Variants of a minibinder against a Streptosporangiales ATP-binding protein

The starting design is a 90-residue helical minibinder that lies across a mostly helical face of its target, an ATP-binding protein from Streptosporangiales. Every structure and binding outcome here comes from prediction, not measurement.

Target sequence: MSTLLTKPFTIQEITPLRRAVARHASTSGLAGARLEDFVLAVHESIVNAVEHGGGRGHLKMWSADGLLRVETVDHGPGIPGPYLNDGQPSDTAYAGRGIYLIRRLCDGVDLRTGPAGTTVQITMRLPRRGPRRTSPMKRVRVAANGIHPHAGRFTA

Starting design: MDERIELVKRAFRLLGLSEASVERMVEILEENERVQRENPGFAGLVDVYISSLIHLIADRLRDQGGKNEEAQKILDELLERYPRYRKYLQ

Computed backbone of the complex, before any changes:
């Protein structure tokens, strides 16, 4: 386990904290769209703590076992029930919209919330050596598609 | 919403993000727009993501140190549409 960043925050620290997270995530091997997604997810978690968690929180960032993690903790009133856990948000759940977005952007999110506060843990897999590309060219090398009698192969 | 997507795309291109990053951001914006249109319970989902993107635009402007007047004008226009997000840029 390698602790990268531990920092209390209020609204005044959102920007420098987000930028510090971005630097550590980049140094840990995130790049491109995954780096941007992770930073945006962490930003959303920080803003949640400021807006709905009592105006302040604490962030811890670390890496272990090929995973990059950020945890934000606040001591606010908690997130109301119907948008807890990894369910989809309800009509009135704008904090749950943030959790939905974080889940869309990252490999995982764990949420604990209640009257004593909220903890959000965001997880992103770090890249392995080797290409991130899946098998080469899902671009369908069917330039030869003009000869594709196998349209059925494309059906699904 | 198309105008907001075009502003975001143009800002990030001016700020040097890769086309893959821009395409990913547009994909998520379009997905969120569809989700909130089809599911009234997700009203505001696009706005949550745009607020985050505004901050990334601002960060990239700061990282350039000098002036990118064109990207700054786009950030200013986004903040006119979303004035409550100014407080997170401090």
């Amino acid at each position: 386990m390698s602790t990268l960043l531990t920092k209390p925050f209020t609204i005044q620290e959102i920007t420098p904290l987000r930028r510090a997270v971005a630097r550590h995530a980049s140094t840990s091997g995130l790049a491109g769209a995954r780096l941007e997604d992770f930073v945006l997810a962490v930003h959303e978690s920080i803003v949640n703590a400021v807006e709905h968690g009592g105006g302040r929180g604490h962030l811890k960032m670390w890496s272990a076992d090929g995973l990059l993690r950020v945890e934000t903790v606040d001591h606010g009133p908690g997130i109301p029930g119907p948008y807890l856990n990894d369910g989809q948000p309800s009509d009135t759940a704008y904090a749950g919209r943030g959790i939905y977005l974080i889940r869309r952007l990252c490999d995982g999110v764990d949420l604990r919330t209640g009257p004593a506060g909220t903890t959000v843990q965001i997880t992103m897999r770090l890249p392995r050596r080797g290409p991130r590309r899946t098998s080469p060219m899902k671009r369908v090398r069917v330039a030869a598609n003009g000869i594709h009698p196998h349209a059925g192969r494309f059906t699904a | 919403m198309d105008e907001r997507i075009e502003l975001v795309k143009r800002a990030f291109r001016l700020l040097g993000l890769s086309e893959a990053s821009v395409e990913r951001m547009v994909e998520i914006l379009e997905e969120n727009e569809r989700v909130q249109r089809e599911n009234p319970g997700f009203a505001g989902l696009v706005d949550v993501y745009i607020s985050s993107l505004i901050h990334l635009i601002a960060d990239r402007l700061r990282d350039q140190g000098g002036k990118n007047e064109e990207a700054q004008k786009i950030l200013d226009e986004l903040l006119e549409r979303y004035p409550r997000y100014r407080k997170y840029l401090q």

Binder helix 3 runs through the middle of the site, placing Y49 against target L101, S52 against target L40, and D59 and D63 in salt bridges with target R18 and R19. On one side, helix 2 pairs R24 and E31 with target D37 and R104, and the following loop rests F42 on target P89 and Y100. On the other, Y88 of helix 5 sits among target I11, I14, V47 and E51. Each mutant is made from and compared with the incumbent, the best design so far.

Bearing the A43G edit, the binder is predicted to bind less strongly than the starting design, which remains the incumbent. This loop residue hydrogen-bonds to target R97 through its backbone, and glycine keeps that bond. The contacts do not explain the loss, though glycine may make the loop too flexible.

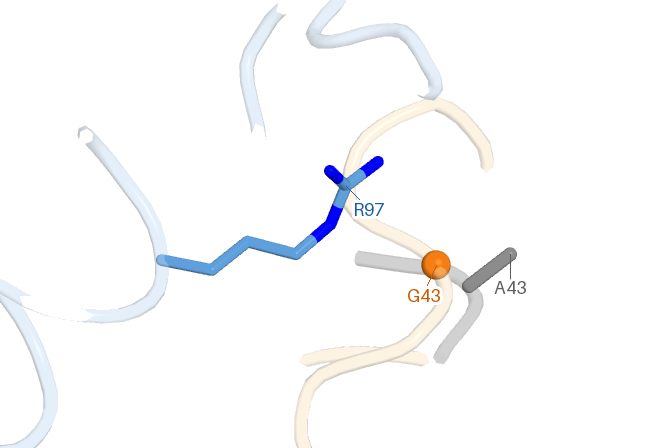
A43G beside target R97, with the old side chain in gray, the new residue in orange and the target in blue. These views use one predicted model apiece and draw its polar contacts as dashes; the text follows the consensus of the predictions, so the two can differ.

Computed ranking places N32V above the incumbent, and the edit is carried forward. Asparagine and valine at this helix 2 position both only graze target L101. With no new contact to account for the gain, one possibility is that a nonpolar side chain is better suited than an amide to lying near a leucine.

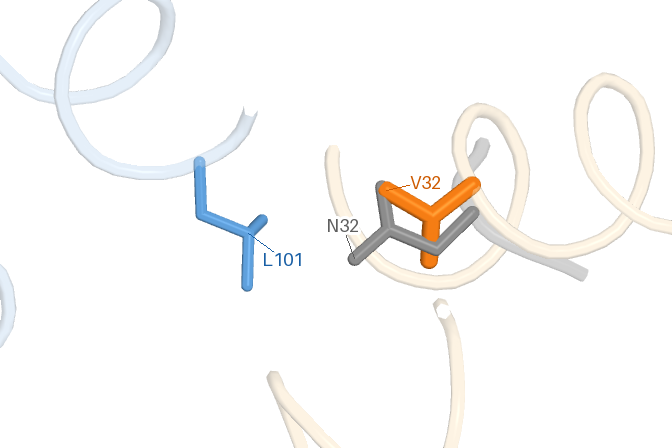
N32V shown with target L101.

The Y49R mutant is expected to bind far more weakly than the incumbent and is set aside. Arginine still lies against target L101 from helix 3, but it replaces an aromatic ring with a charged group among leucines, where burying a charge is probably costly. Elsewhere, binder S21 loses a hydrogen bond to target E36, while binder M25 and L56 gain some packing.

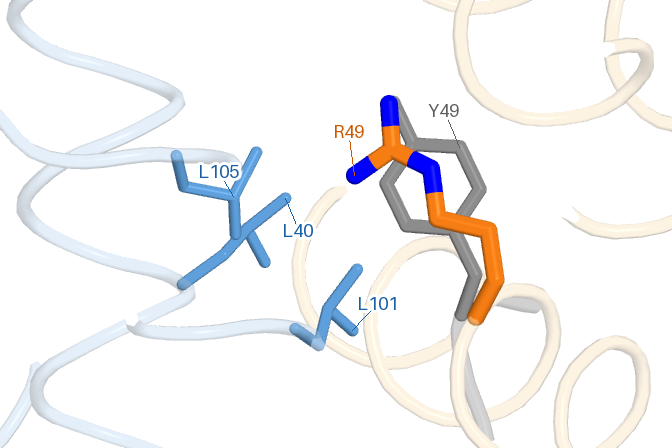
Y49R shown with target L40, L101 and L105.

With H55F, the modelled binding strength is about unchanged, and the incumbent stands. Phenylalanine preserves this helix 3 residue's packing against target R18 and H43 but cannot hydrogen-bond to H43. The salt bridge from binder K87 to target E51 also disappears. The ring's packing thus seems to matter more than its hydrogen bond.

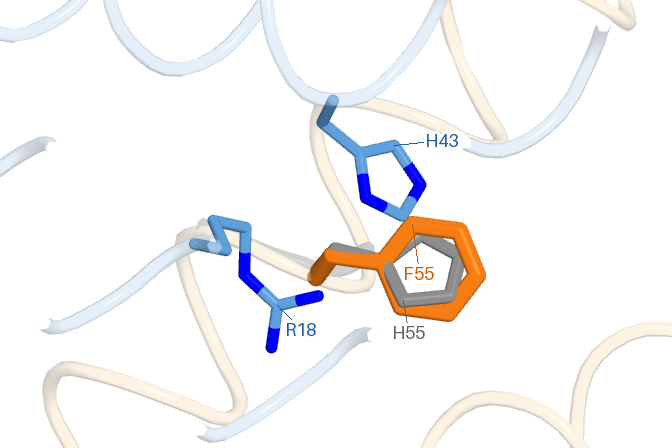
H55F shown with target R18 and H43.

Prediction puts L17F above the incumbent, which becomes L17F/N32V. Like leucine, phenylalanine in this loop rests against target E36. The new contacts arise elsewhere: binder R24 hydrogen-bonds to the backbone of target R104, and binder L56 meets target L40. The larger ring may help seat the neighbouring helices.

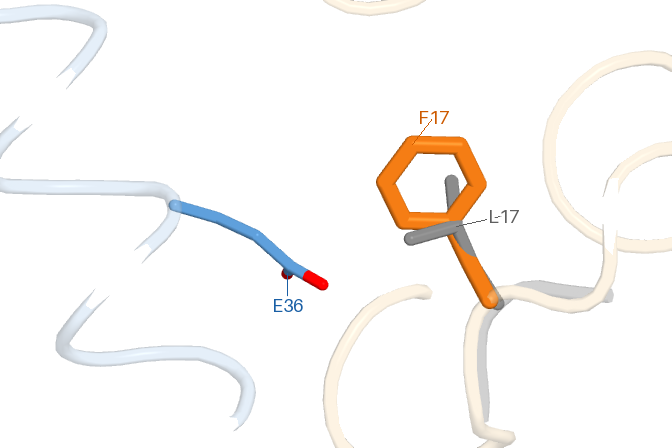
L17F shown with target E36.

The D59P mutant is computed to bind far more weakly than the incumbent and is dropped. Aspartate on helix 3 forms a salt bridge with target R18 and meets target R19 through both packing and a backbone hydrogen bond. Proline trades all of these for contact with target T15, and binder R24 and E27 lose their bonds to target R104. Loss of the charge is probably compounded by proline's tendency to distort a helix.

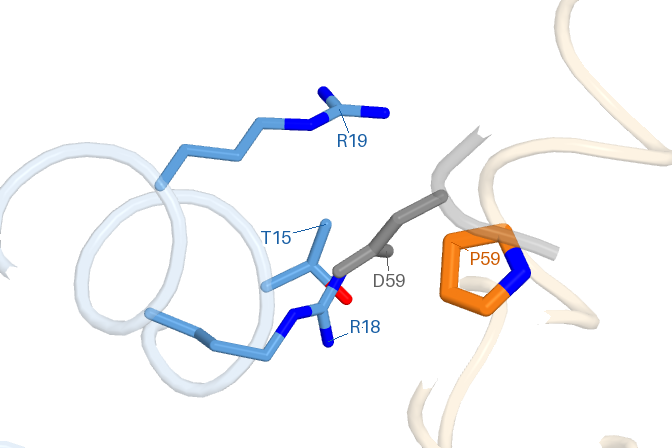
D59P with target T15, R18 and R19, the old binder overlaid on the new pose.

Carrying E27W, the binder has about the same predicted strength, so the edit is not kept. Glutamate on helix 2 forms a salt bridge with target R104, whereas tryptophan only brushes that residue. The bridge appears dispensable, perhaps because binder E31 pairs with the same arginine.

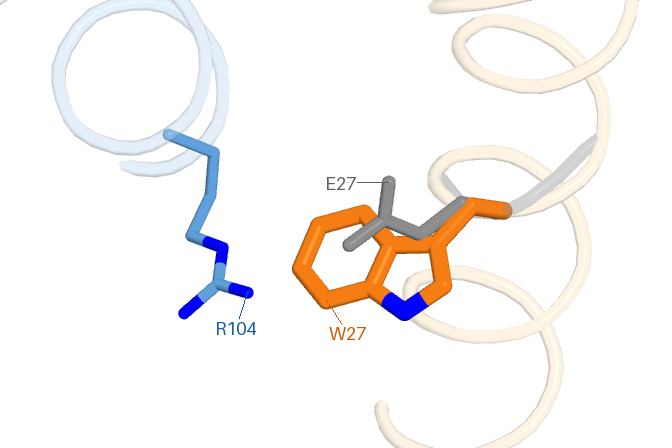
E27W shown with target R104.

E31D ranks level with the incumbent in predicted binding and is not adopted. Glutamate on helix 2 hydrogen-bonds to target Y100 and both packs and pairs with target R104. The shorter aspartate retains only the salt bridge, which suggests that the other two contacts add little.

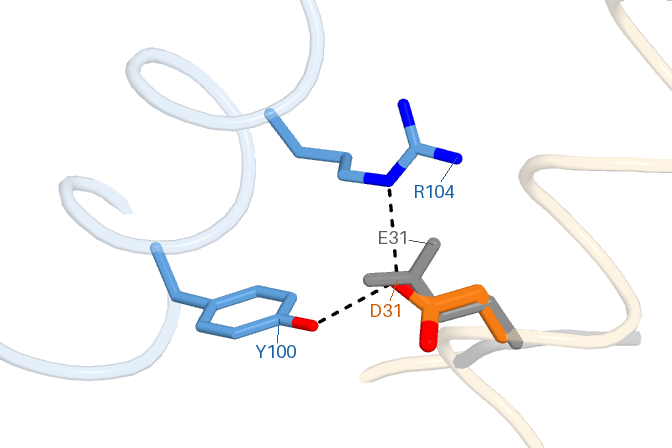
E31D shown with target Y100 and R104.

The S21Q mutant is predicted to bind far more weakly, leaving the incumbent in place. Serine on helix 2 hydrogen-bonds to target E36. Glutamine gives up that bond and lies against target G32 and A33, while binder R24 loses its hydrogen bond to the backbone of target R104. The chains may approach too closely here for the longer residue.

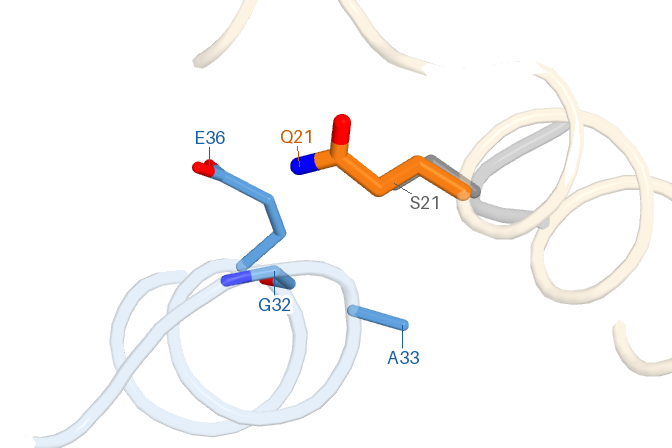
S21Q shown with target G32, A33 and E36.

Bearing S52G, the binder is expected to bind more strongly, and L17F/N32V/S52G becomes the incumbent. Serine on helix 3 packs against target L40 and hydrogen-bonds to target E44, whereas glycine makes only faint contact with target L40 and H43. Binder D59 also loses its backbone bond to target R19. However, binder I28, V48 and Y49 gain packing against target L105, E44 and L40, respectively. Removing the side chain plausibly lets the surfaces settle closer, outweighing the lost bonds.

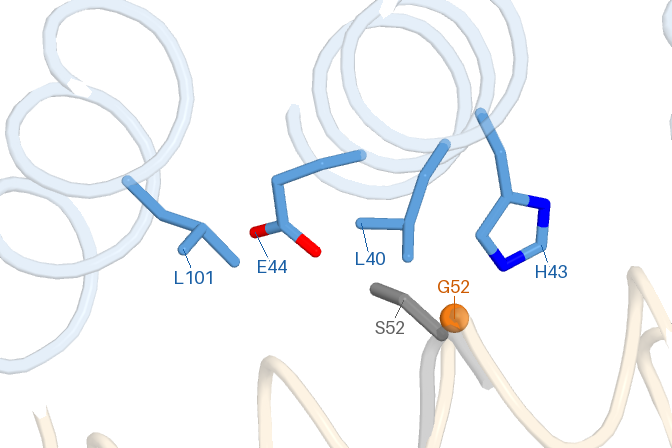
S52G shown with target L40, H43, E44 and L101.

Computed binding for F17D falls far below the incumbent, and phenylalanine is retained. The ring lies against target E36, but aspartate finds no consistent partner and the binder adopts a different pose. Since leucine and phenylalanine both pack here, the likely causes are the loss of nonpolar bulk and repulsion from the target's glutamate.

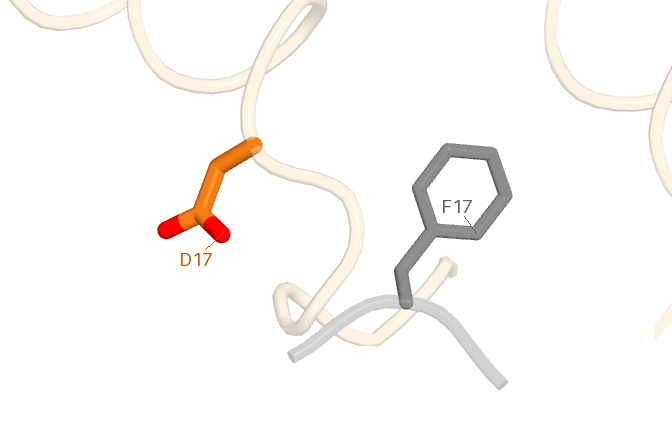
F17D with the old binder overlaid on the new pose and no target residue near enough to draw.

The D59Y mutant is modelled as binding more weakly than the incumbent and is discarded. Tyrosine maintains packing against target R19 but loses the salt bridge to target R18. New hydrogen bonds from binder S51 and Q90 to target H43 and T15 do not make up the difference. Both replacements at position 59 remove the charge and fare worse, which points to the value of an acid here.

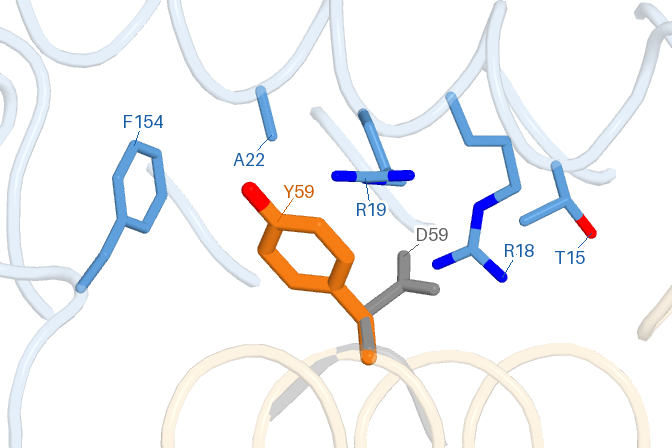
D59Y shown with target T15, R18, R19, A22 and F154.

With Q90N, predicted binding is essentially unchanged, and the incumbent stays. Glutamine at the binder's C-terminus skims target T15, and asparagine skims target I11, Q12, T15 and P16. Binder V48 gains packing against target L101, and binder D59 regains its backbone bond to target R19, without evident benefit. The terminal side chain seems too loosely engaged to matter much.

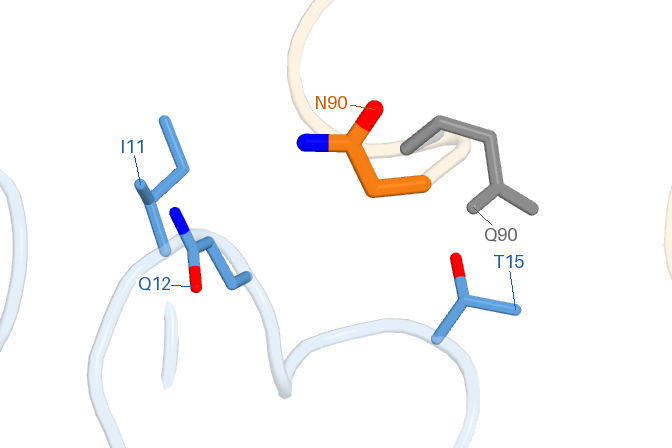
Q90N shown with target I11, Q12 and T15.

Prediction places A43R level with the incumbent, so alanine remains. The loop's backbone hydrogen bond to target R97 persists, and the long side chain adds no contact of its own. Binder D59 again recovers its backbone bond to target R19, to no clear effect.

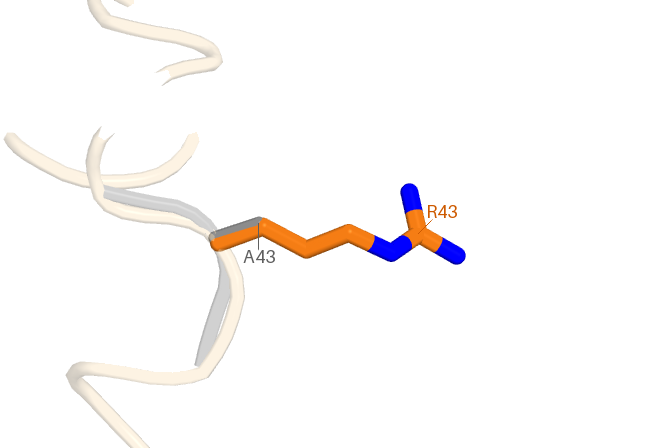
A43R, with no target residue near enough to draw.

The A43K mutant is expected to bind about as strongly as the incumbent and is not carried forward. Lysine likewise keeps only the backbone bond to target R97. Alanine, arginine and lysine fare alike while glycine fares worse, consistent with a position where backbone shape matters more than side-chain size or charge.

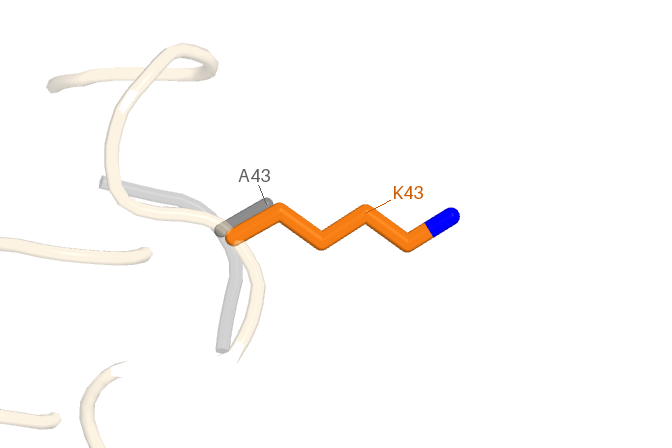
A43K, with no target residue within drawing range.

The best design overall is L17F/N32V/S52G, which is predicted to bind far more strongly than the starting design and has a confidently modelled interface.

Final design: MDERIELVKRAFRLLGFSEASVERMVEILEEVERVQRENPGFAGLVDVYISGLIHLIADRLRDQGGKNEEAQKILDELLERYPRYRKYLQ

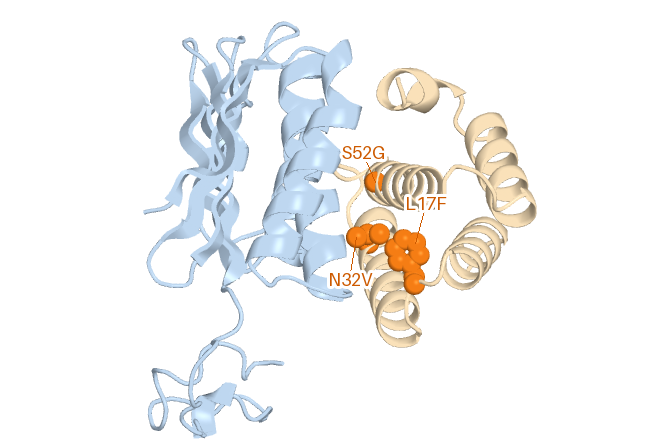
The final complex, with the target in pale blue, the binder in pale orange and the edited residues F17, V32 and G52 as orange spheres.

Against this target, the predictions favor a close-fitting nonpolar centre flanked by complementary charges. In the centre, they favor aromatic Y49 against target L40 and L101, glycine at binder position 52, and valine over asparagine at 32. Near target E36, they favor a large nonpolar residue at binder position 17 and a small hydrogen-bonding one at 21. Facing target R18 and R19, they favor an acid at binder position 59. Binder F42, L45, L56 and Y88 supply further packing, and R24 and D63 further salt bridges, although no mutant tests them.

Binder positions 27, 31, 55 and 90 tolerate the replacements tried, and position 43 accepts long basic side chains. The predictions disfavor a positive charge at 49, a negative charge at 17, a longer side chain at 21, glycine at 43, and loss of the acid at 59, especially to proline.